# Minibinder mutations against a bacterial GIY-YIG domain-containing protein

Target sequence: MTQDRKAAIAAYKERKATPGIYLIRCTASGEAWVGSAPDLATIQNRHWFSLRQGGHTQPSLQKAWARHGEATFRFEIVETFAEPDSAPASHSALRDRVRHWADQHGAKPI

Starting binder: SKAEEKMLEEGDEIASELPEEKANEAFNEYMLIVQGFERNGIPFTEKTQRDAKKELREKIKKLQQ

This is the structural model for those sequences.
């Protein structure tokens, strides 16, 4: 493995995770989806990868992707938990927070 | 994880078909996919591993054009 690629791996491993809530939006249909992630910096690449492979578990998102194509999709961060301890205290609190943002945008939870 | 490290090593070997600058471009995209599974608590299945390498090979083909 080259020095440049070793350095990129190491830099990524040293980066602190940035948890929060994000929005995926289809500009062609106006559909939107809201989810949460432990690491906002990488969750878009994970979703785009799953969508390109046809294996995304959210059926409406996968259908919209197949219909309208990757170029019509946008990723937005809607809330960042500034510190890991500032995140919702429980899974149910996090789920309710996601529902809050989903309702605000007329969106579906992921 | 051991699976993540193996995937990054395999991706490095695949990307080495390109000159250094293009190899780094293709590898960086692949690295973000591979490392993003563990960081977001998402299973890294055998199928997912094959698909990630498939995308890397497709990127390499585009960069060789």
């Amino acid at each position: 493995m080259t020095q440049d690629r070793k350095a990129a791996i190491a830099a990524y491993k040293e980066r602190k995770a940035t948890p929060g809530i994000y929005l995926i939006r289809c500009t062609a249909s106006g559909e939107a989806w809201v989810g949460s992630a432990p690491d906002l910096a990488t969750i878009q690449n994970r979703h785009w990868f799953s969508l390109r492979q046809g294996g995304h578990t959210q059926p409406s998102l996968q259908k919209a992707w197949a219909r309208h194509g990757e170029a019509t999709f946008r990723f937005e961060i809607v809330e960042t938990f500034a510190e890991p301890d500032s995140a919702p205290a429980s899974h149910s609190a996090l789920r309710d927070r996601v529902r809050h943002w989903a309702d605000q945008h007329g969106a579906k939870p992921i | 994880s051991k699976a993540e490290e193996k995937m990054l090593e395999e991706g490095d070997e695949i990307a080495s078909e390109l000159p250094e600058e293009k190899a780094n471009e293709a590898f960086n995209e692949y690295m973000l996919i591979v490392q993003g599974f563990e960081r977001n608590g998402i299973p890294f299945t055998e199928k997912t591993q094959r698909d990630a390498k498939k995308e890397l090979r497709e990127k390499i083909k585009k960069l060789q054009q």

All structures and binding effects here are computed rather than measured, and may be mistaken.

## Ile60→Val

Binder Ile60, in helix 3, has no steady target contact. Is Ile60→Val affinity-enhancing, affinity-reducing or neutral?

Prediction: Affinity-enhancing. The smaller valine makes no steady contact either, so the interface does not explain the gain. This candidate becomes the template, the design that subsequent mutations build on.

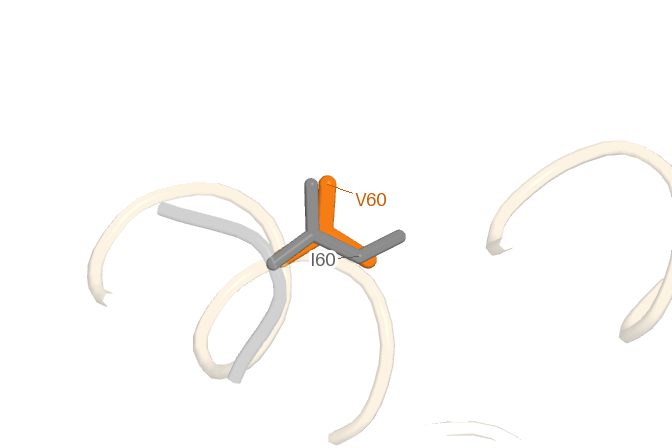
Ile60→Val, with the old side chain gray and the new one orange; target residues, blue elsewhere, are too distant to appear. Each close-up shows one of several predicted models, with close polar atoms joined by dashes; the description keeps to bonds found in a majority of the models.

## Asp12→Phe

In helix 1, Asp12 lies against target Met1, hydrogen-bonds to its backbone and forms a salt bridge with target Arg5. Does Asp12→Phe strengthen or weaken the complex?

Prediction: Weakens it greatly. No reliable binding arrangement emerges. A bulky aromatic ring probably fits this polar spot poorly. The template keeps Asp12.

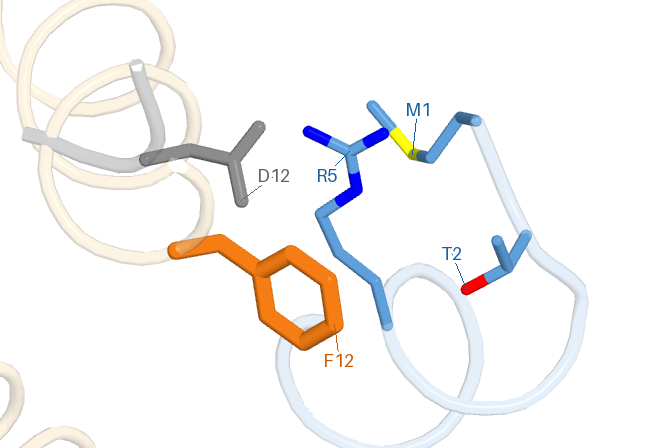
Asp12→Phe beside target Met1, Thr2 and Arg5.

## Gln35→Glu/Phe37→Trp

In helix 2, Gln35 grazes target Ile9, Tyr12 and Lys13, while Phe37 rests on target Arg46 and Phe49. Does Gln35→Glu/Phe37→Trp strengthen binding?

Prediction: No, binding gets much weaker. The binder cannot be placed with confidence. The added charge, the larger ring or both could be responsible, and neither is kept.

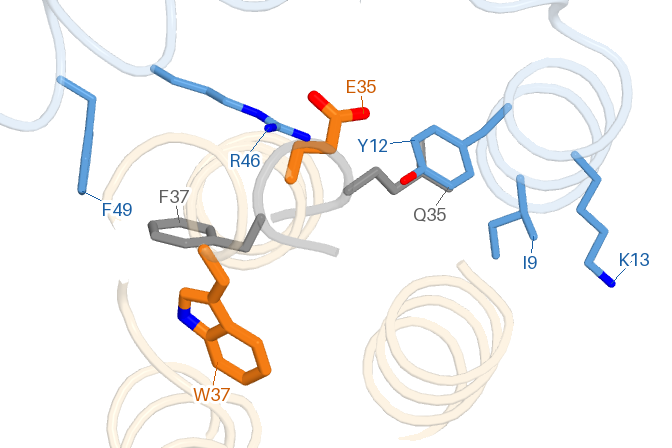
Gln35→Glu/Phe37→Trp with target Ile9, Tyr12, Lys13, Arg46 and Phe49.

## Met31→Phe

Met31, in helix 2, contacts target Ala8, Ile9 and Tyr12. Does Met31→Phe leave binding unchanged?

Prediction: No, binding goes up sharply. Phe31 sits against target Ile9 and Tyr12, where a rigid ring plausibly fits better than flexible methionine. Binder Glu4 replaces Glu5 in a salt bridge with target Lys13, and hydrogen bonds to target Asp4 and the Tyr12 backbone are lost. This candidate becomes the template.

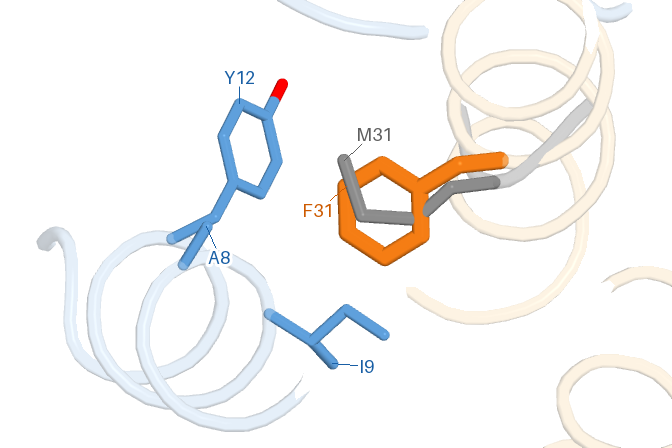
Met31→Phe with target Ala8, Ile9 and Tyr12.

## Glu17→Ala

Glu17, in binder helix 1, makes no lasting target contact. Does Glu17→Ala hurt or help binding?

Prediction: Neither. Alanine also stays clear of the target, which may be why losing the charge matters little. The template stands.

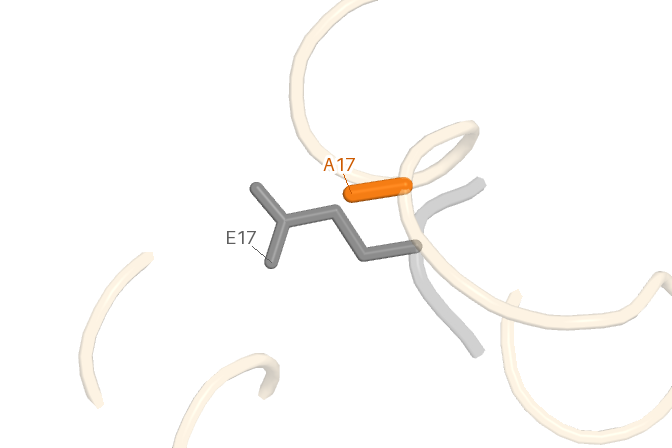
Glu17→Ala, with no target residue close enough to draw.

## Asn28→Glu/Ile42→Ala

Asn28, in helix 2, has no steady target partner, while Ile42, in a binder loop, touches target Arg46. Is Asn28→Glu/Ile42→Ala affinity-enhancing, affinity-reducing or neutral?

Prediction: Affinity-enhancing. Glu28 still has no partner, Ala42 still touches Arg46, and binder Arg39 gains contact with target Tyr12. Extra negative charge may suit this arginine-rich site, but neither mutation can be credited alone. Both enter the template.

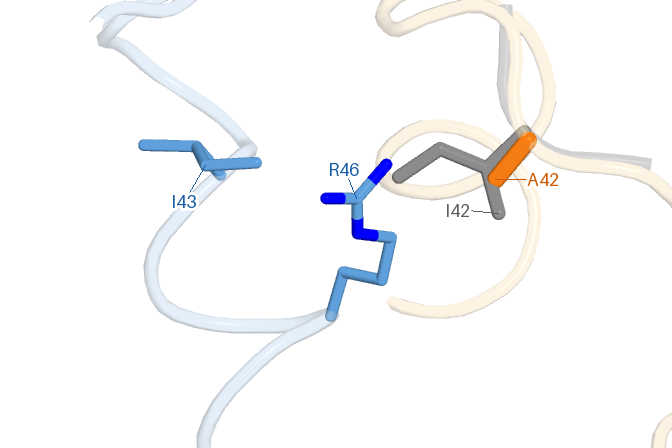
Ile42→Ala beside target Ile43 and Arg46.

## Phe31→Tyr/Ile33→Tyr

In helix 2, Phe31 covers target Ile9 and Tyr12, and Ile33 meets target Phe49. Does Phe31→Tyr/Ile33→Tyr strengthen or weaken the complex?

Prediction: Weakens it greatly. Both tyrosines retain those partners, and Tyr33 also reaches target Asn45 and Arg46, but binder Glu4 loses its salt bridge to target Lys13. Burying a hydroxyl or accommodating extra bulk may outweigh the new contacts. The template is unchanged.

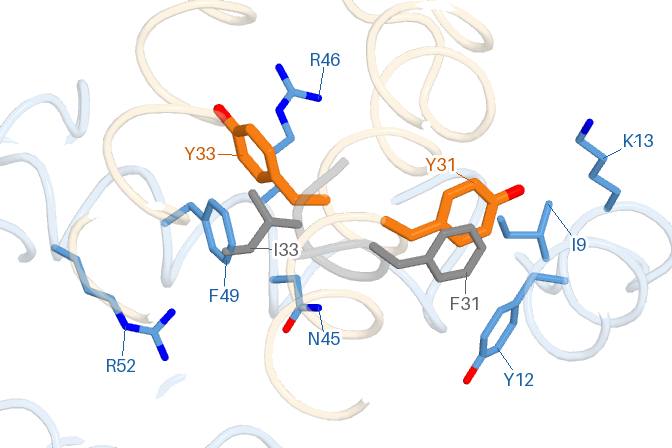
Phe31→Tyr/Ile33→Tyr with target Ile9, Tyr12, Asn45, Arg46 and Phe49.

## Asp12→Thr/Asp51→Leu

Binder Asp12 engages target Met1 and Arg5; Asp51, in helix 3, lies against target Phe49 and Gln53. Does Asp12→Thr/Asp51→Leu strengthen binding?

Prediction: No, binding stays about the same. Thr12 touches Met1 and Arg5 without aspartate's polar bonds, and Leu51 touches only Gln53. New bonds from binder Glu29 to target Asn45 and Arg52 may compensate. The template keeps both aspartates.

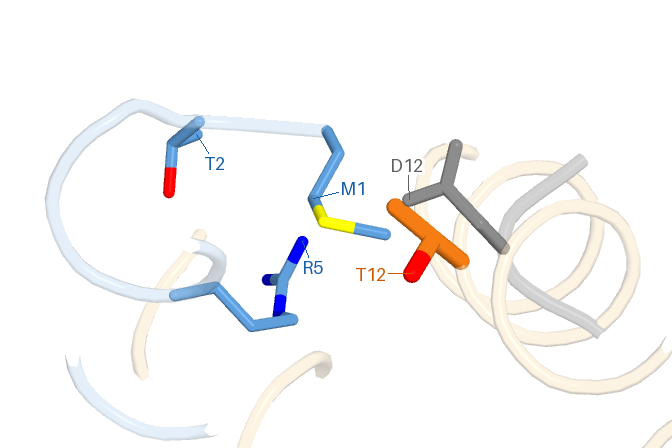
Asp12→Thr beside target Met1, Thr2 and Arg5.

## Glu38→Val

Glu38, in binder helix 2, has no stable target contact. Does Glu38→Val leave binding unchanged?

Prediction: Yes, essentially unchanged. Valine finds no partner either, suggesting that this position contributes little to the interface. The mutation is not carried forward.

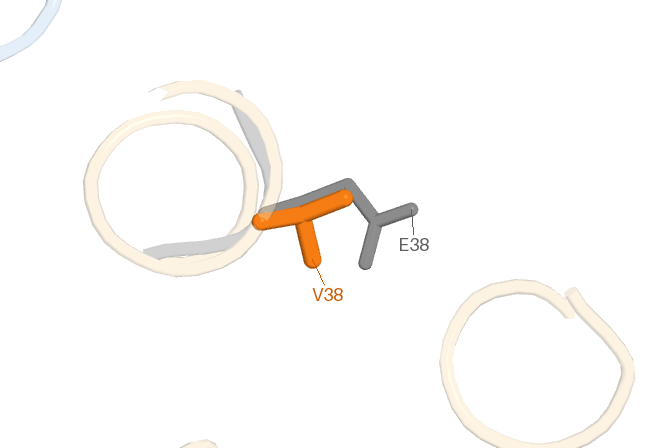
Glu38→Val, with no target residue in range.

## Asp12→Gln/Leu32→Thr

Binder Asp12 bonds with target Met1 and Arg5, while Leu32, in helix 2, leans on target Tyr12 and Asn45. Does Asp12→Gln/Leu32→Thr hurt or help binding?

Prediction: Hurts, severely. Gln12 touches Arg5 but gives up the salt bridge and Met1. Thr32 hydrogen-bonds to Asn45 but loses target Tyr12. Either loss could matter, and this pair cannot separate them. The template stands.

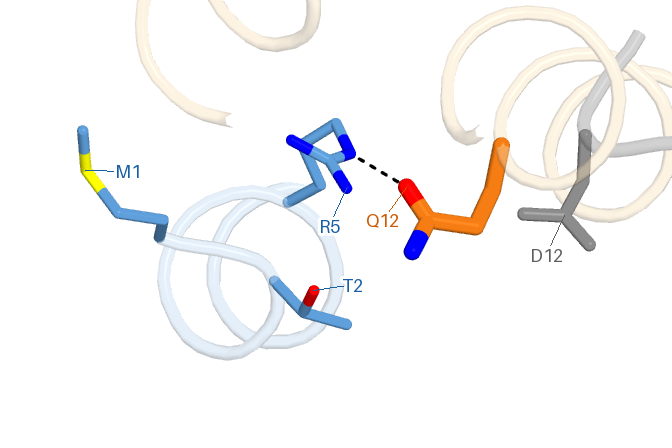
Asp12→Gln beside target Met1, Thr2 and Arg5.

## Glu17→Ala on the current template

With Glu28 and Ala42 now in the binder, its Glu17 still lacks a steady target contact. Is Glu17→Ala affinity-enhancing, affinity-reducing or neutral here?

Prediction: Neutral. Alanine again makes no lasting contact, consistent with a position outside the interface. Glu17 stays.

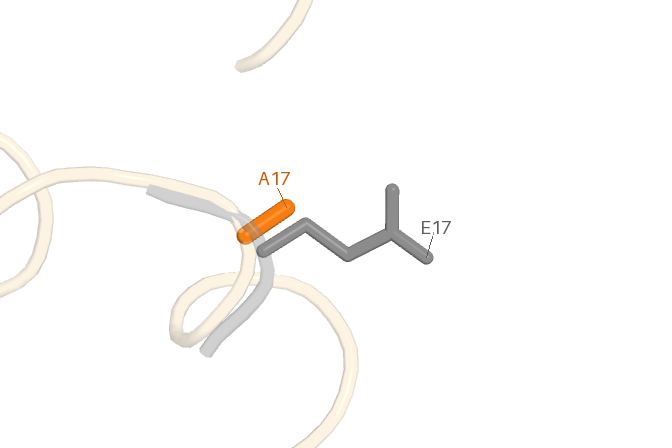
Glu17→Ala, with no target residue near enough to show.

## Asp51→Lys

Binder Asp51 rests against Phe49 and Gln53 on a target helix. Does Asp51→Lys strengthen or weaken the complex?

Prediction: Weakens it greatly. The modelled complex has no dependable arrangement. Leucine was tolerated here alongside Asp12→Thr, so the likelier problem is a positive charge near target Arg52, rather than loss of the acid. Asp51 stays.

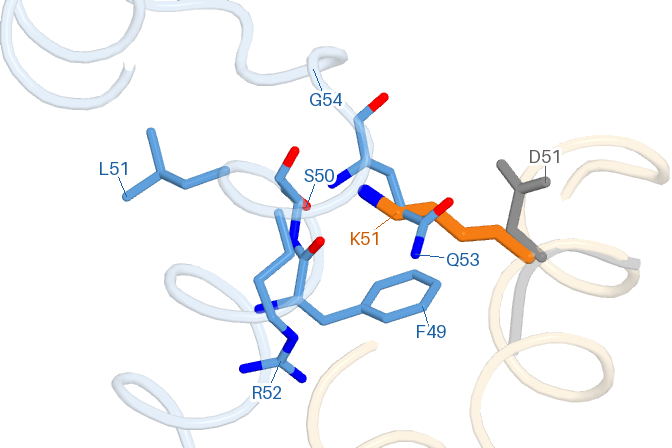
Asp51→Lys overlaid on the template's pose, near target Phe49, Arg52 and Gln53.

## Phe31→Glu

Binder Phe31 lies across target Ile9 and Tyr12. Does Phe31→Glu strengthen binding?

Prediction: No, binding gets much weaker. Glu31 loses both partners and only brushes target Ala8, while the salt bridge from binder Glu4 to target Lys13 disappears. A carboxylate is probably ill suited to this hydrophobic patch. The template keeps Phe31.

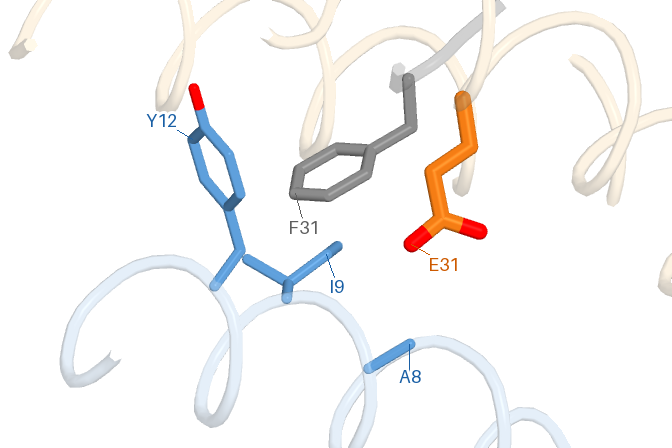
Phe31→Glu with target Ala8, Ile9 and Tyr12.

## Asn40→His

Asn40, in helix 2, nestles against target Pro38, Asp39 and Ile43, hydrogen-bonding to the Asp39 backbone and to target Thr42. Does Asn40→His leave binding unchanged?

Prediction: No, binding goes down sharply. His40 keeps most of these contacts and adds target Ala37, but loses the Thr42 bond. Binder Arg39 also shifts its hydrogen bond from the backbone of target Arg15 to that of Tyr12. The compact amide probably matches this loop better than a ring does. Asn40 stays.

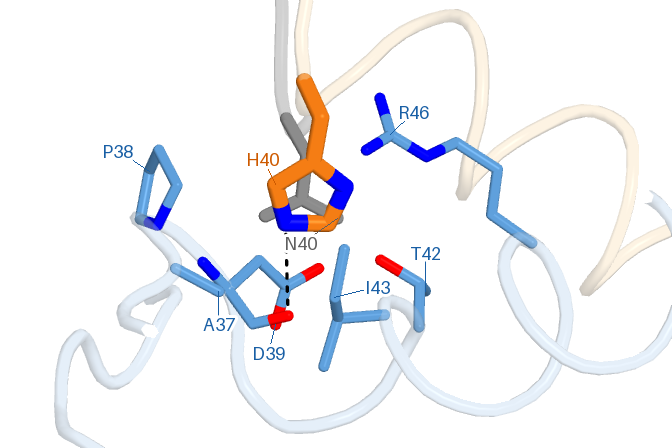
Asn40→His among target Ala37, Pro38, Asp39, Thr42 and Ile43.

## Leu32→Thr

Binder Leu32 spans target Tyr12 and Asn45. Does Leu32→Thr alone hurt or help binding?

Prediction: Hurts, severely. Thr32 loses Tyr12 and scarcely reaches Asn45. Threonine is shorter, more polar and less favorable in helices, any of which may contribute. This mutation could therefore account for the drop with Asp12→Gln/Leu32→Thr, leaving glutamine's effect unknown. Leu32 stays.

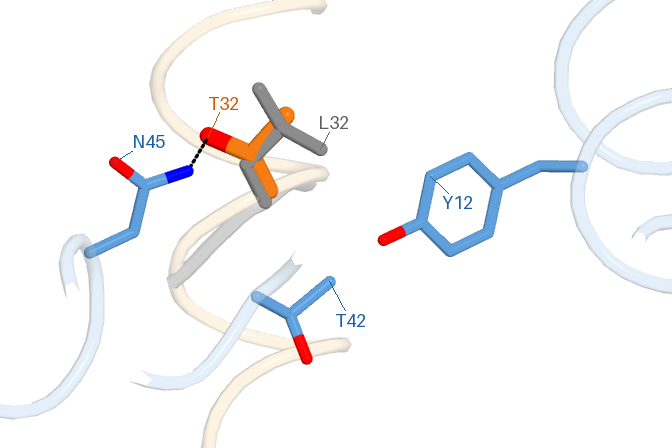
Leu32→Thr with target Tyr12, Thr42 and Asn45.

## Glu55→His

In helix 3, Glu55 touches target Phe49, forms a salt bridge with target Arg52 and hydrogen-bonds to target Gln53. Is Glu55→His affinity-enhancing, affinity-reducing or neutral?

Prediction: Strongly affinity-reducing. His55 retains only Phe49, presumably because a largely uncharged ring cannot replace the carboxylate's polar bonds. The template keeps Glu55.

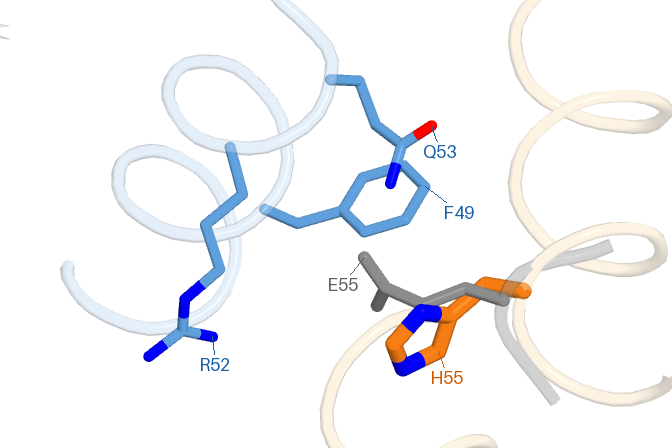
Glu55→His with target Phe49, Arg52 and Gln53.

## Asn24→Ser

Asn24, in helix 2, hydrogen-bonds to target Arg5. Does Asn24→Ser strengthen or weaken the complex?

Prediction: Does neither. Serine preserves that bond, which seems to suffice even though binder Ser16 loses its own bond to Arg5. The template is unchanged.

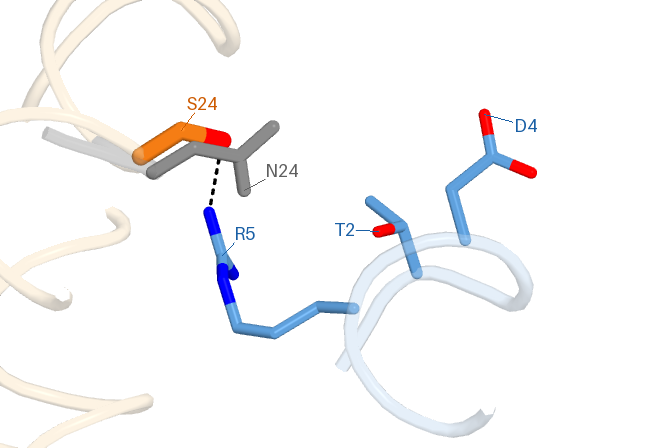
Asn24→Ser beside target Thr2, Asp4 and Arg5.

## What this target wants from a binder

The top-ranked design carries Asn28→Glu/Met31→Phe/Ile42→Ala/Ile60→Val. Its interface is modelled with confidence, and it is predicted to bind far better than the starting binder.

Its sequence: SKAEEKMLEEGDEIASELPEEKANEAFEEYFLIVQGFERNGAPFTEKTQRDAKKELREKVKKLQQ

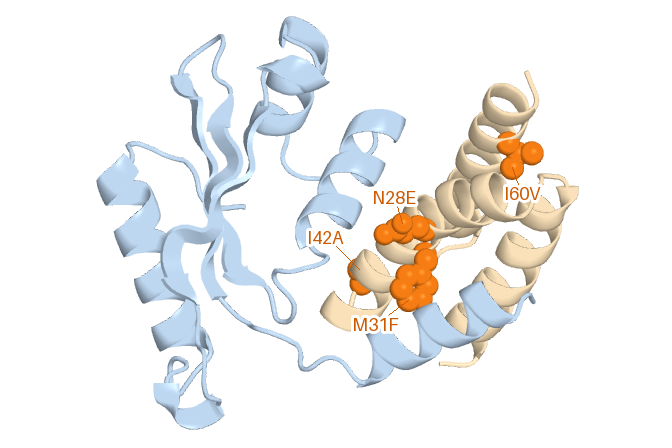
The whole complex, with the target pale blue, the binder pale orange and side chains that differ from the start as orange spheres.

The predictions favor hydrophobic side chains against target Ile9 and Tyr12, especially binder Phe31 and Leu32. Binder Ile33 and Phe37 cover a second patch around target Phe49; enlarging either fared poorly, though only in paired mutations.

Around these patches, they favor matched polar groups: the amide of binder Asn40 for target Asp39 and Thr42, and the acid of binder Glu55 for target Arg52 and Gln53. Binder Asp12 suits target Met1 and Arg5, although threonine was tolerated in a pair. Binder Val60 and the Glu28/Ala42 combination are favored for less clear reasons, while positions 17, 24 and 38 tolerate the substitutions tried.

The predictions argue against an aromatic ring at binder position 12, an acid at 31, threonine at 32, histidine at 40 or 55, and a positive charge at 51.